Antibody Variants Against a Molybdopterin Synthase Sulfur Carrier Subunit

The target is the sulfur carrier subunit of molybdopterin synthase from Planctomycetia.

Target sequence: MTLTVLLFARAKELVQRDAVSVILPPSATVGDLRSRLAAEFPQLSSLLGVCVIAVNHDFADDSRGLLPSDEIAVIPPVSGG

The site is mostly strands and loops, and the binder facing it is an antibody Fv, a pair of heavy-chain and light-chain variable domains.

Starting design: VH: QVQLQESGPGLVKPSETLSLTCTVSGFSVTDYNLHWVRQAPGKGLEWLGVIEGGESTIYNTPFTSRLTISVDTSKNQFSLKLSSVTAADTAVYYCARTNSFQFDHWGQGTLVTVSS VL: EIVLTQSPDFQSVTPKEKVTITCRASQSVKSLLHWYQQKPDQSPKLLIKHASTLVSGIPSRFSGSGSGTDFTLTINSLEAEDAATYYCQQGIHSPLTFGQGTKLEIK

A model of the two together, with the target as the first chain:
């Protein structure tokens, strides 16, 4: 399945895009997405550990399963600097 | 072109069920999260609920006992049923789509009046 | 439930003025706060997504700012066609909620 993932703040800056497309197997989880993003975008790997991942209308744990219709954002902590 | 169009009766009697259909084009009803939002005359917008991926529903708390949102994939439509209506349910009803956490497309809205 | 409180509820404005509308969330919505314009007898129209991103086709006199709980919609050099009701909306916490609306009228 192909997922569109919004990137905010430092994640957007490091990738130089506000959204990326990611291909994952059916039944993939938020944890699988976090790992795939770290593999595809190595510049994000340390940041991803402190990002909140939003799925639809909720902040999601890494165990949350993903669907092709899901609306997904990677939101780093807001910090000075 | 992405388009959503509401249809259904404009007048519903108290205690009966309000039933509306949203016909969509330019995308499949299972590819996006699809919502119903209403607006009482002269009032603000009120979110009613969503169907996610054509299967999973979430309803706003005041409506959990009365609201059903469903999909007909063969017609590329999704529907609203609101049971036991009163005059307080008189409103313009919108179907709408979210994409990346915002409502990017809305239907034109249909006024439903609850009156004897 | 996240309450979005807009200010002001109503403002009478003169063309070419700068107009500022605020939206305050009862708890953080990060940057997932959106602004809509609604003219009489029309459906809402998305203006600003994700706090500050201008939607394609929307005039550049509209801008948005903020994150967390405090957000601002700005109209630089108001035009007569901007008379409408404006709503903020958060989409990250169920249930989805809208602000109560800010009505702008031309003086």
């Amino acid at each position: 399945m192909t997922l569109t993932v919004l990137l905010f703040a430092r994640a957007k800056e490091l990738v130089q895009r506000d959204a990326v497309s990611v291909i994952l197997p059916p039944s993939a989880t938020v944890g699988d997405l976090r790992s795939r993003l770290a593999a595809e975008f190595p510049q994000l790997s340390s940041l991803l550990g402190v990002c909140v991942i939003a799925v639809n209308h909720d902040f999601a744990d890494d165990s949350r399963g993903l669907l092709p219709s899901d609306e997904i954002a990677v939101i780093p902590p807001v910090s000075g600097g | 072109q992405v388009q959503l169009q509401e249809s259904g009766p404009g007048l519903v009697k108290p205690s009966e069920t309000l039933s509306l259909t949203c016909t969509v084009s330019g995308f499949s009803v299972t590819d996006y999260n699809l919502h119903w939002v209403r607006q009482a005359p002269g009032k603000g917008l009120e979110w009613l609920g969503v169907i996610e991926g054509g299967e999973s529903t979430i309803y706003n708390t005041p409506f959990t006992s009365r609201l059903t949102i469903s999909v007909d994939t063969s017609k590329n439509q999704f529907s609203l049923k609101l049971s036991s209506v009163t005059a307080a349910d008189t409103a313009v009803y919108y179907c709408a789509r979210t994409n990346s956490f915002q409502f990017d497309h809305w239907g034109q809205g249909t006024l439903v009046t609850v009156s004897s | 439930e996240i309450v979005l409180t807009q200010s002001p509820d109503f403002q009478s404005v003169t063309p070419k003025e700068k107009v500022t509308i605020t939206c305050r969330a009862s708890q953080s919505v990060k940057s997932l706060l959106h602004w809509y314009q609604q003219k009489p007898d029309q459906s809402p129209k998305l203006l600003i997504k994700h706090a500050s991103t201008l939607v394609s086709g929307i005039p550049s006199r509209f801008s948005g700012s903020g994150s967390g709980t405090d957000f601002t919609l700005t109209i630089n050099s108001l035009e007569a066609e901007d008379a409408a009701t404006y709503y903020c909306q958060q989409g990250i916490h169920s249930p989805l909620t809208f602000g109560q609306g800010t009505k702008l009228e031309i003086k």

On the target, the site includes strand residues L6, A54, E71, I72, A73 and I75, along with loop residues such as F8, N56 through F59, S69 and V78. Numbering runs sequentially along each chain and follows no antibody scheme.

All structures and binding effects here are predicted by computation, not measured in a laboratory. Each trial makes one edit to the baseline, meaning the best design so far, and is compared with it.

Trial 1. Problem: Heavy-chain N33, in CDR-H1, hydrogen bonds to target N56 and E71. Does N33Q give better predicted affinity than the baseline has? Solution: No, far poorer predicted affinity. The variant cannot be placed reliably on the target, so its contacts are unknown. Glutamine keeps the amide but adds a carbon, which probably pushes that group out of register with its partners.

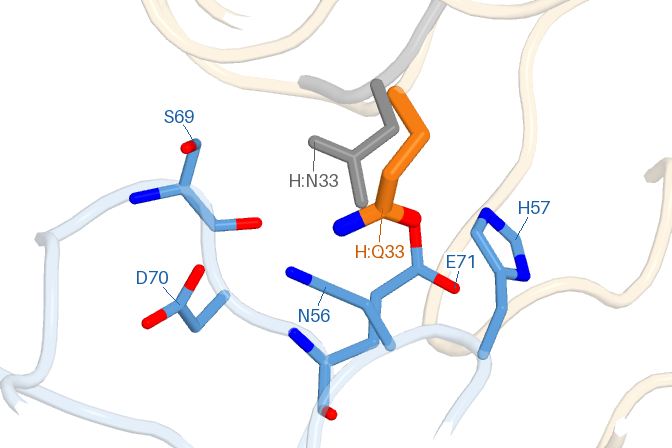
Heavy-chain N33Q is laid onto the earlier pose, with the old side chain gray, the new one orange, and target N56, H57, S69, D70 and E71 blue. Here and below, any dashes link polar atoms that lie close in one sampled model; the text follows the consensus of the predictions, so the two can differ.

Trial 2. Problem: Heavy-chain T98, in CDR-H3, also hydrogen bonds to target E71. Is any binding benefit predicted from T98L? Solution: None. It is a large predicted liability, and no dependable binding arrangement emerges. Leucine is bulkier and has no hydroxyl, so it likely crowds the target's carboxylate while depriving it of a partner.

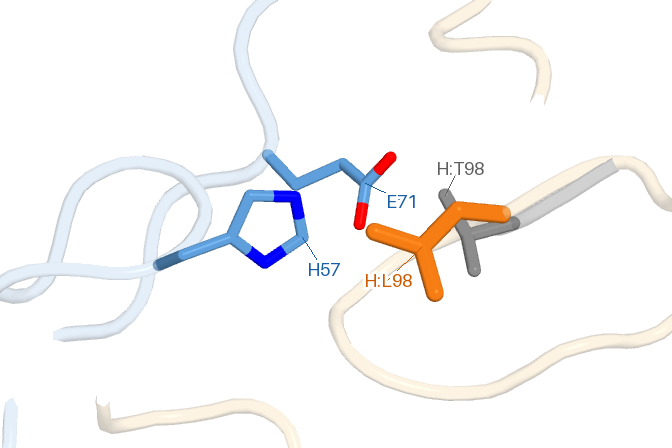
Heavy-chain T98L is laid onto the earlier pose beside target H57 and E71.

Trial 3. Problem: Heavy-chain H35, in CDR-H1, only grazes target H57. Would H35L be a gain or a loss for predicted binding? Solution: A large loss, leaving the modelled complex uncertain. So faint a contact does not explain the result. This position usually lies near the junction of the variable domains, where histidine may support the surrounding loops.

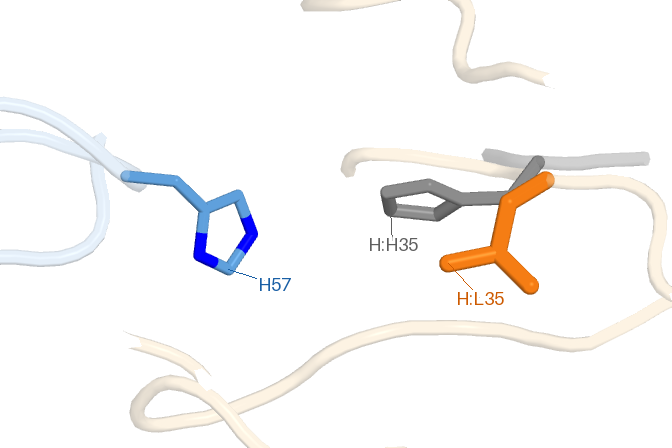
Heavy-chain H35L is shown with target H57.

Trial 4. Problem: Heavy-chain G53, in CDR-H2, hydrogen bonds through its backbone to target S69. Does G53A raise, lower or preserve predicted binding? Solution: It lowers it, and the starting design remains the baseline. The variant's placement is unclear, but even a methyl group may crowd this spot or disfavor a backbone shape that glycine allows.

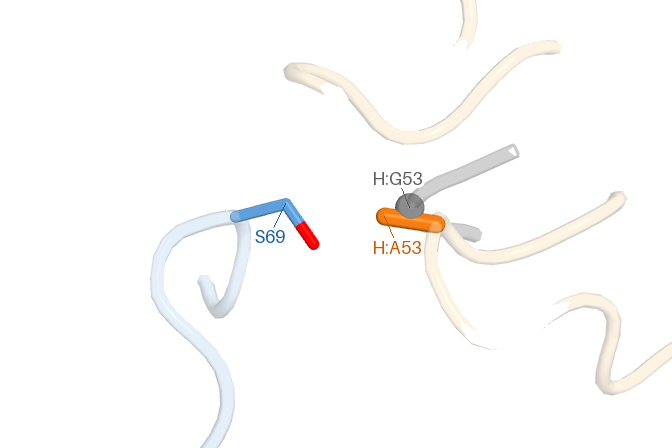
Heavy-chain G53A is shown with target S69.

Trial 5. Problem: Light-chain S31, in CDR-L1, rests against target F8. Would S31E leave the antibody binding any differently in the prediction? Solution: Yes, it is predicted to bind more strongly, and S31E joins the baseline. Glutamate rests against the same ring, so the contacts alone do not explain the gain. Its negative charge may suit a site that includes target K12.

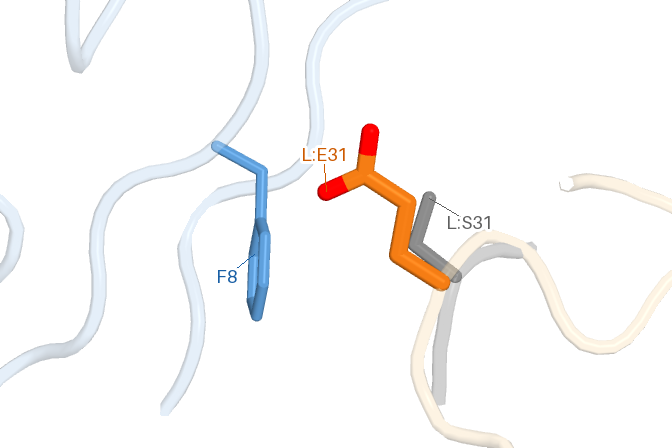
Light-chain S31E is shown with target F8.

Trial 6. Problem: Heavy-chain F101, in CDR-H3, nestles among target L6, N56, E71, I72 and A73, and its backbone hydrogen bonds to E71. Does F101S improve predicted affinity over the baseline? Solution: No, predicted affinity is far poorer, and no trustworthy pose results. Serine could offer the same backbone bond, so the likely cause is the loss of a large ring covering the target's nonpolar strand surface.

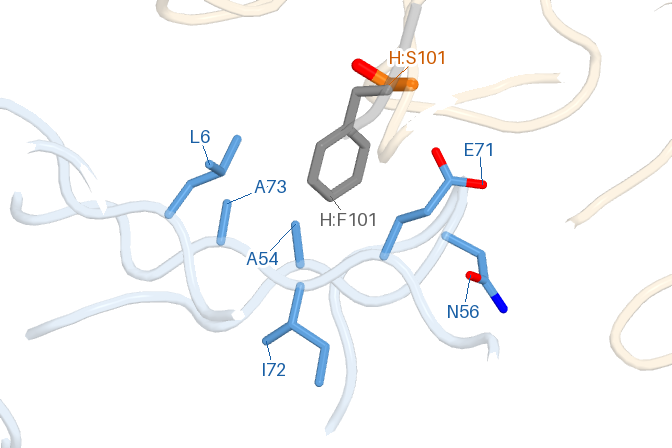
Heavy-chain F101S is laid onto the earlier pose among target L6, A54, N56, E71, I72 and A73.

Trial 7. Problem: Light-chain S94, in CDR-L3, shares a backbone-to-backbone hydrogen bond with target H57. Is any binding benefit expected from S94K? Solution: Yes, a large predicted benefit, and S94K is carried forward. Lysine keeps that bond, adds a hydrogen bond to the backbone of target N56 and forms a salt bridge with target D58. Elsewhere, heavy-chain F101 trades contact with target N56 for H57, and heavy-chain G53 loses its bond to target S69. Lysine's reach and positive charge probably outweigh those losses.

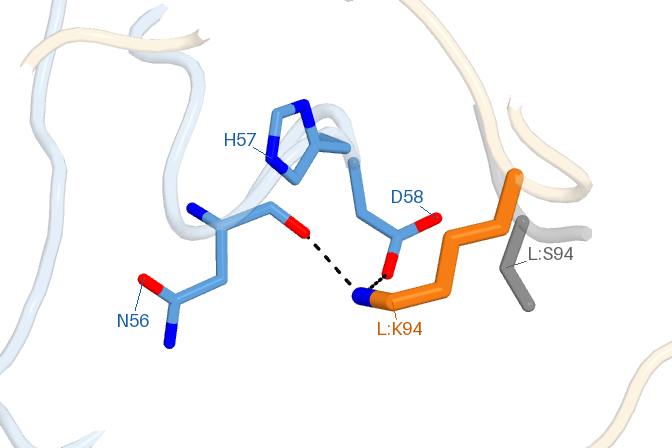
Light-chain S94K is shown with target N56, H57 and D58.

Trial 8. Problem: Light-chain K30, in CDR-L1, lies against target I75 in the current baseline. Would K30Y be a gain or a loss for modelled binding? Solution: A gain, and K30Y enters the baseline. Tyrosine touches target F59, I75 and V78, while light-chain E31 picks up a hydrogen bond to the backbone of target A9. Broader coverage of this nonpolar patch may help, as may the new bond or the removal of a positive charge.

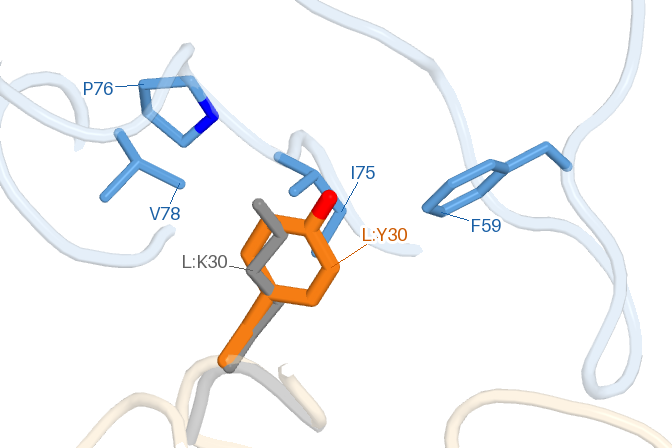
Light-chain K30Y is shown with target F59, I75, P76 and V78.

Trial 9. Problem: Heavy-chain N99, in CDR-H3, makes a backbone hydrogen bond to target E71. Does N99G raise, lower or preserve computed binding? Solution: It roughly preserves it, and the baseline keeps asparagine. Glycine only brushes target E71, which suggests that neither the side chain nor this particular bond contributes much overall.

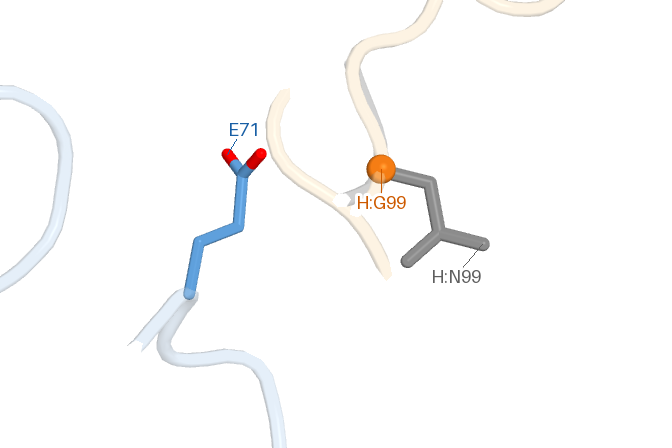
Heavy-chain N99G is shown with target E71.

Trial 10. Problem: Light-chain H93, in CDR-L3, leans on target F59. Would H93F leave predicted binding any different from the baseline's? Solution: No, essentially no different, so the edit is not kept. Phenylalanine leans on the same target residue, and a more hydrophobic ring apparently adds little to what histidine supplies.

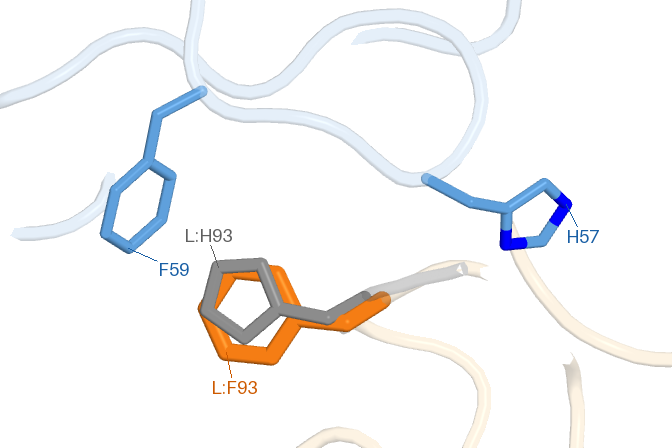
Light-chain H93F is shown with target H57 and F59.

Trial 11. Problem: Light-chain H93 still sits against target F59. Does H93K give better predicted affinity than the baseline has? Solution: No, about equal predicted affinity, and histidine stays. Lysine gives up the contact with target F59 and only skims target H57. Together with the phenylalanine result, this suggests that ring packing here is dispensable.

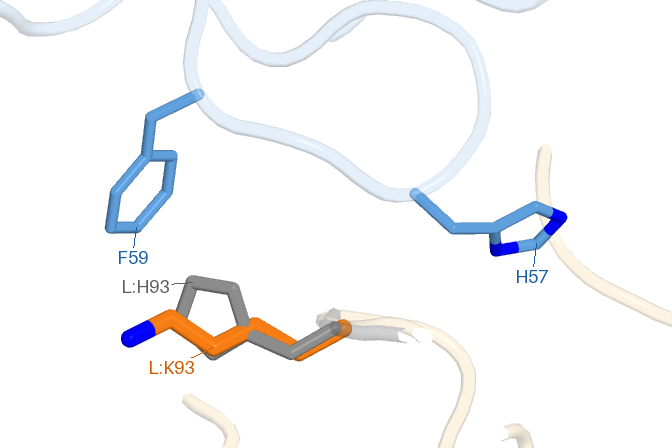
Light-chain H93K is shown with target H57 and F59.

Trial 12. Problem: Heavy-chain V29, in CDR-H1, has no consistent contact with the target. Is any binding benefit predicted from V29I? Solution: No clear benefit or harm, and the baseline stands. Isoleucine makes no lasting contact either, and the antibody probably absorbs the extra carbon without reshaping its binding surface.

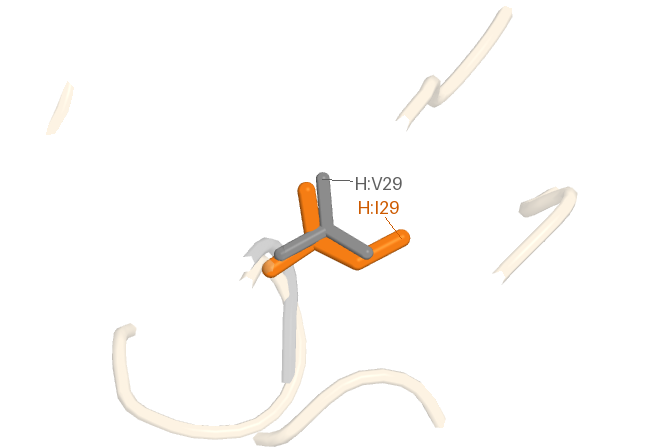
Heavy-chain V29I is shown with no target residue close enough to draw.

Trial 13. Problem: Heavy-chain S100, in CDR-H3, touches target L6 and hydrogen bonds through its backbone to target E71. Would S100K be a gain or a loss for predicted binding? Solution: Neither one, so serine stays. Lysine keeps both interactions, although light-chain H50 loses contact with target L6. The backbone bond needs no particular side chain, and flexible lysine can probably bend out of the way.

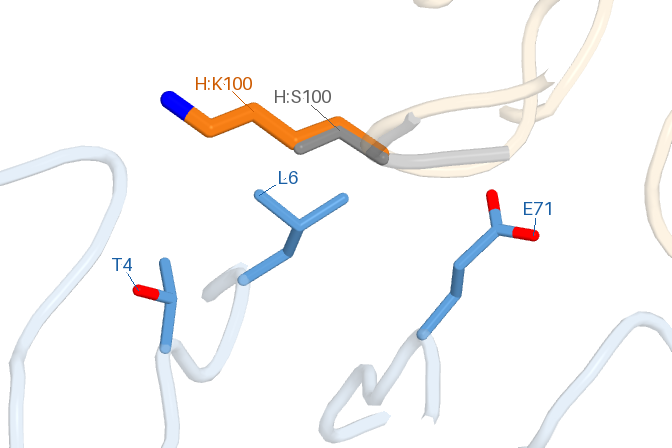
Heavy-chain S100K is shown with target T4, L6 and E71.

Trial 14. Problem: Heavy-chain S100 again starts against target L6, with its backbone bonded to target E71. Does S100Q raise, lower or preserve modelled binding? Solution: It more or less preserves it, and the baseline is unchanged. Glutamine repeats serine's contacts, and its longer polar side chain seems to find no useful new partner.

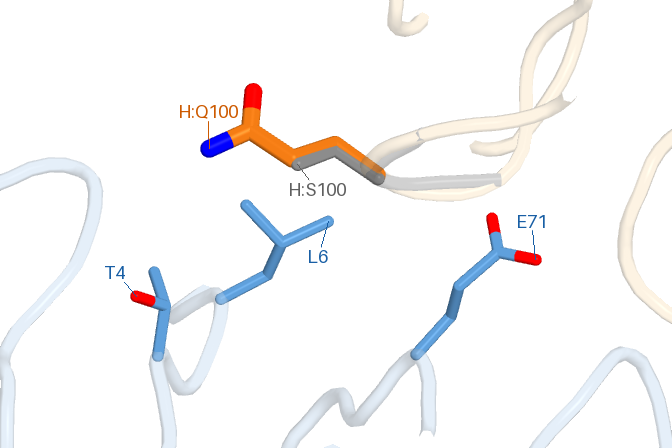
Heavy-chain S100Q is shown with target T4, L6 and E71.

Trial 15. Problem: Light-chain Y30 spans target F59, I75 and V78. Would Y30N leave the antibody binding any differently in the prediction? Solution: No, essentially no differently, and tyrosine remains. Asparagine contacts only target I75, yet does about as well. The gain from K30Y may therefore owe more to removing lysine than to adding an aromatic ring.

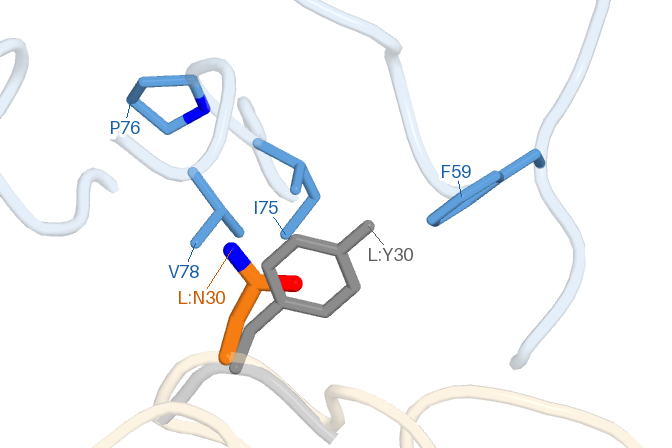
Light-chain Y30N is shown with target F59, I75, P76 and V78.

Trial 16. Problem: Heavy-chain S100 retains its contact with target L6 and its backbone bond to target E71. Does S100I give better predicted affinity than the baseline has? Solution: No, far poorer predicted affinity, and the edit is dropped. Isoleucine keeps both interactions and also touches target T4, while light-chain E31 loses its bond to the backbone of target A9. These changes do not fully explain so large a fall. Since lysine and glutamine fit, length is an unlikely cause, but isoleucine's branching next to the backbone may strain the loop.

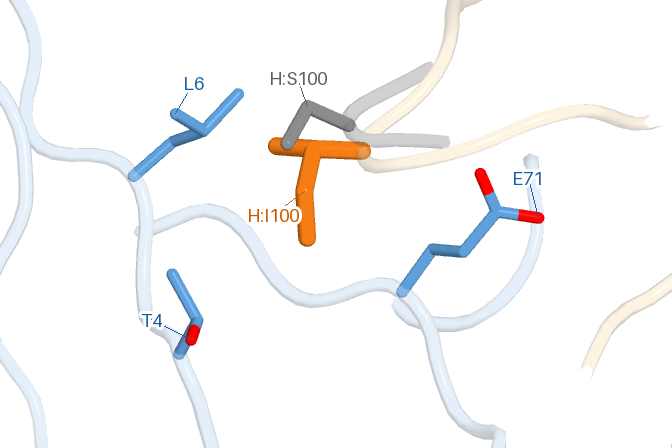
Heavy-chain S100I is shown with target T4, L6 and E71.

The best design overall carries light-chain K30Y/S31E/S94K with an unchanged heavy chain. It is predicted to bind far better than the starting design, and its interface is modelled with confidence.

Final design: VH: QVQLQESGPGLVKPSETLSLTCTVSGFSVTDYNLHWVRQAPGKGLEWLGVIEGGESTIYNTPFTSRLTISVDTSKNQFSLKLSSVTAADTAVYYCARTNSFQFDHWGQGTLVTVSS VL: EIVLTQSPDFQSVTPKEKVTITCRASQSVYELLHWYQQKPDQSPKLLIKHASTLVSGIPSRFSGSGSGTDFTLTINSLEAEDAATYYCQQGIHKPLTFGQGTKLEIK

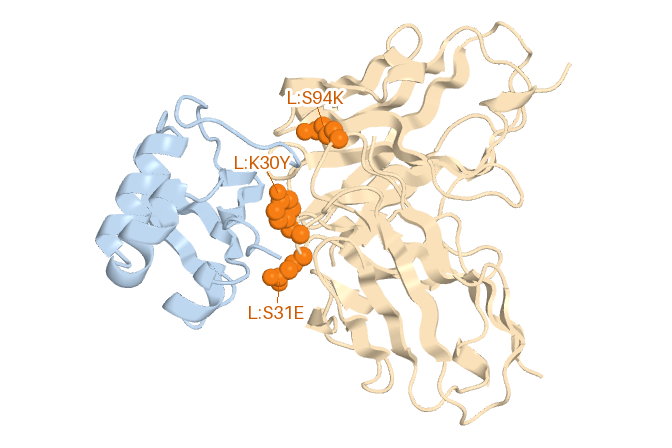
The whole final complex shows the target in pale blue, the binder in pale orange and the side chains of light-chain K30Y/S31E/S94K as orange spheres.

The predictions favor a binder that covers the target's strand surface and supplies hydrogen bonds to target E71. Heavy-chain F101 provides the large nonpolar ring, contacting target L6, A54, H57, E71, I72 and A73 in the final model. Heavy-chain N33 and T98 provide short polar side chains for target E71. Heavy-chain H35 and G53 are also best kept, possibly for loop shape.

On the light chain, the predictions favor lysine at position 94, where a long, positive side chain reaches target D58 and the backbone of target N56. They favor glutamate at position 31, which in the final model touches target F8, bonds to the backbone of target A9 and forms a salt bridge with target K12. At light-chain position 30, neutral tyrosine and asparagine serve about equally. Light-chain position 93 and heavy-chain positions 29 and 99 tolerate the replacements tried, while heavy-chain position 100 accepts serine, lysine or glutamine.

The predictions argue against lengthening heavy-chain N33, putting leucine at heavy-chain 35 or 98, adding a side chain at heavy-chain 53, and trading heavy-chain F101 for a small polar residue. They also disfavor lysine at light-chain 30 and isoleucine at heavy-chain 100, where touching more of the target still comes with much weaker predicted binding.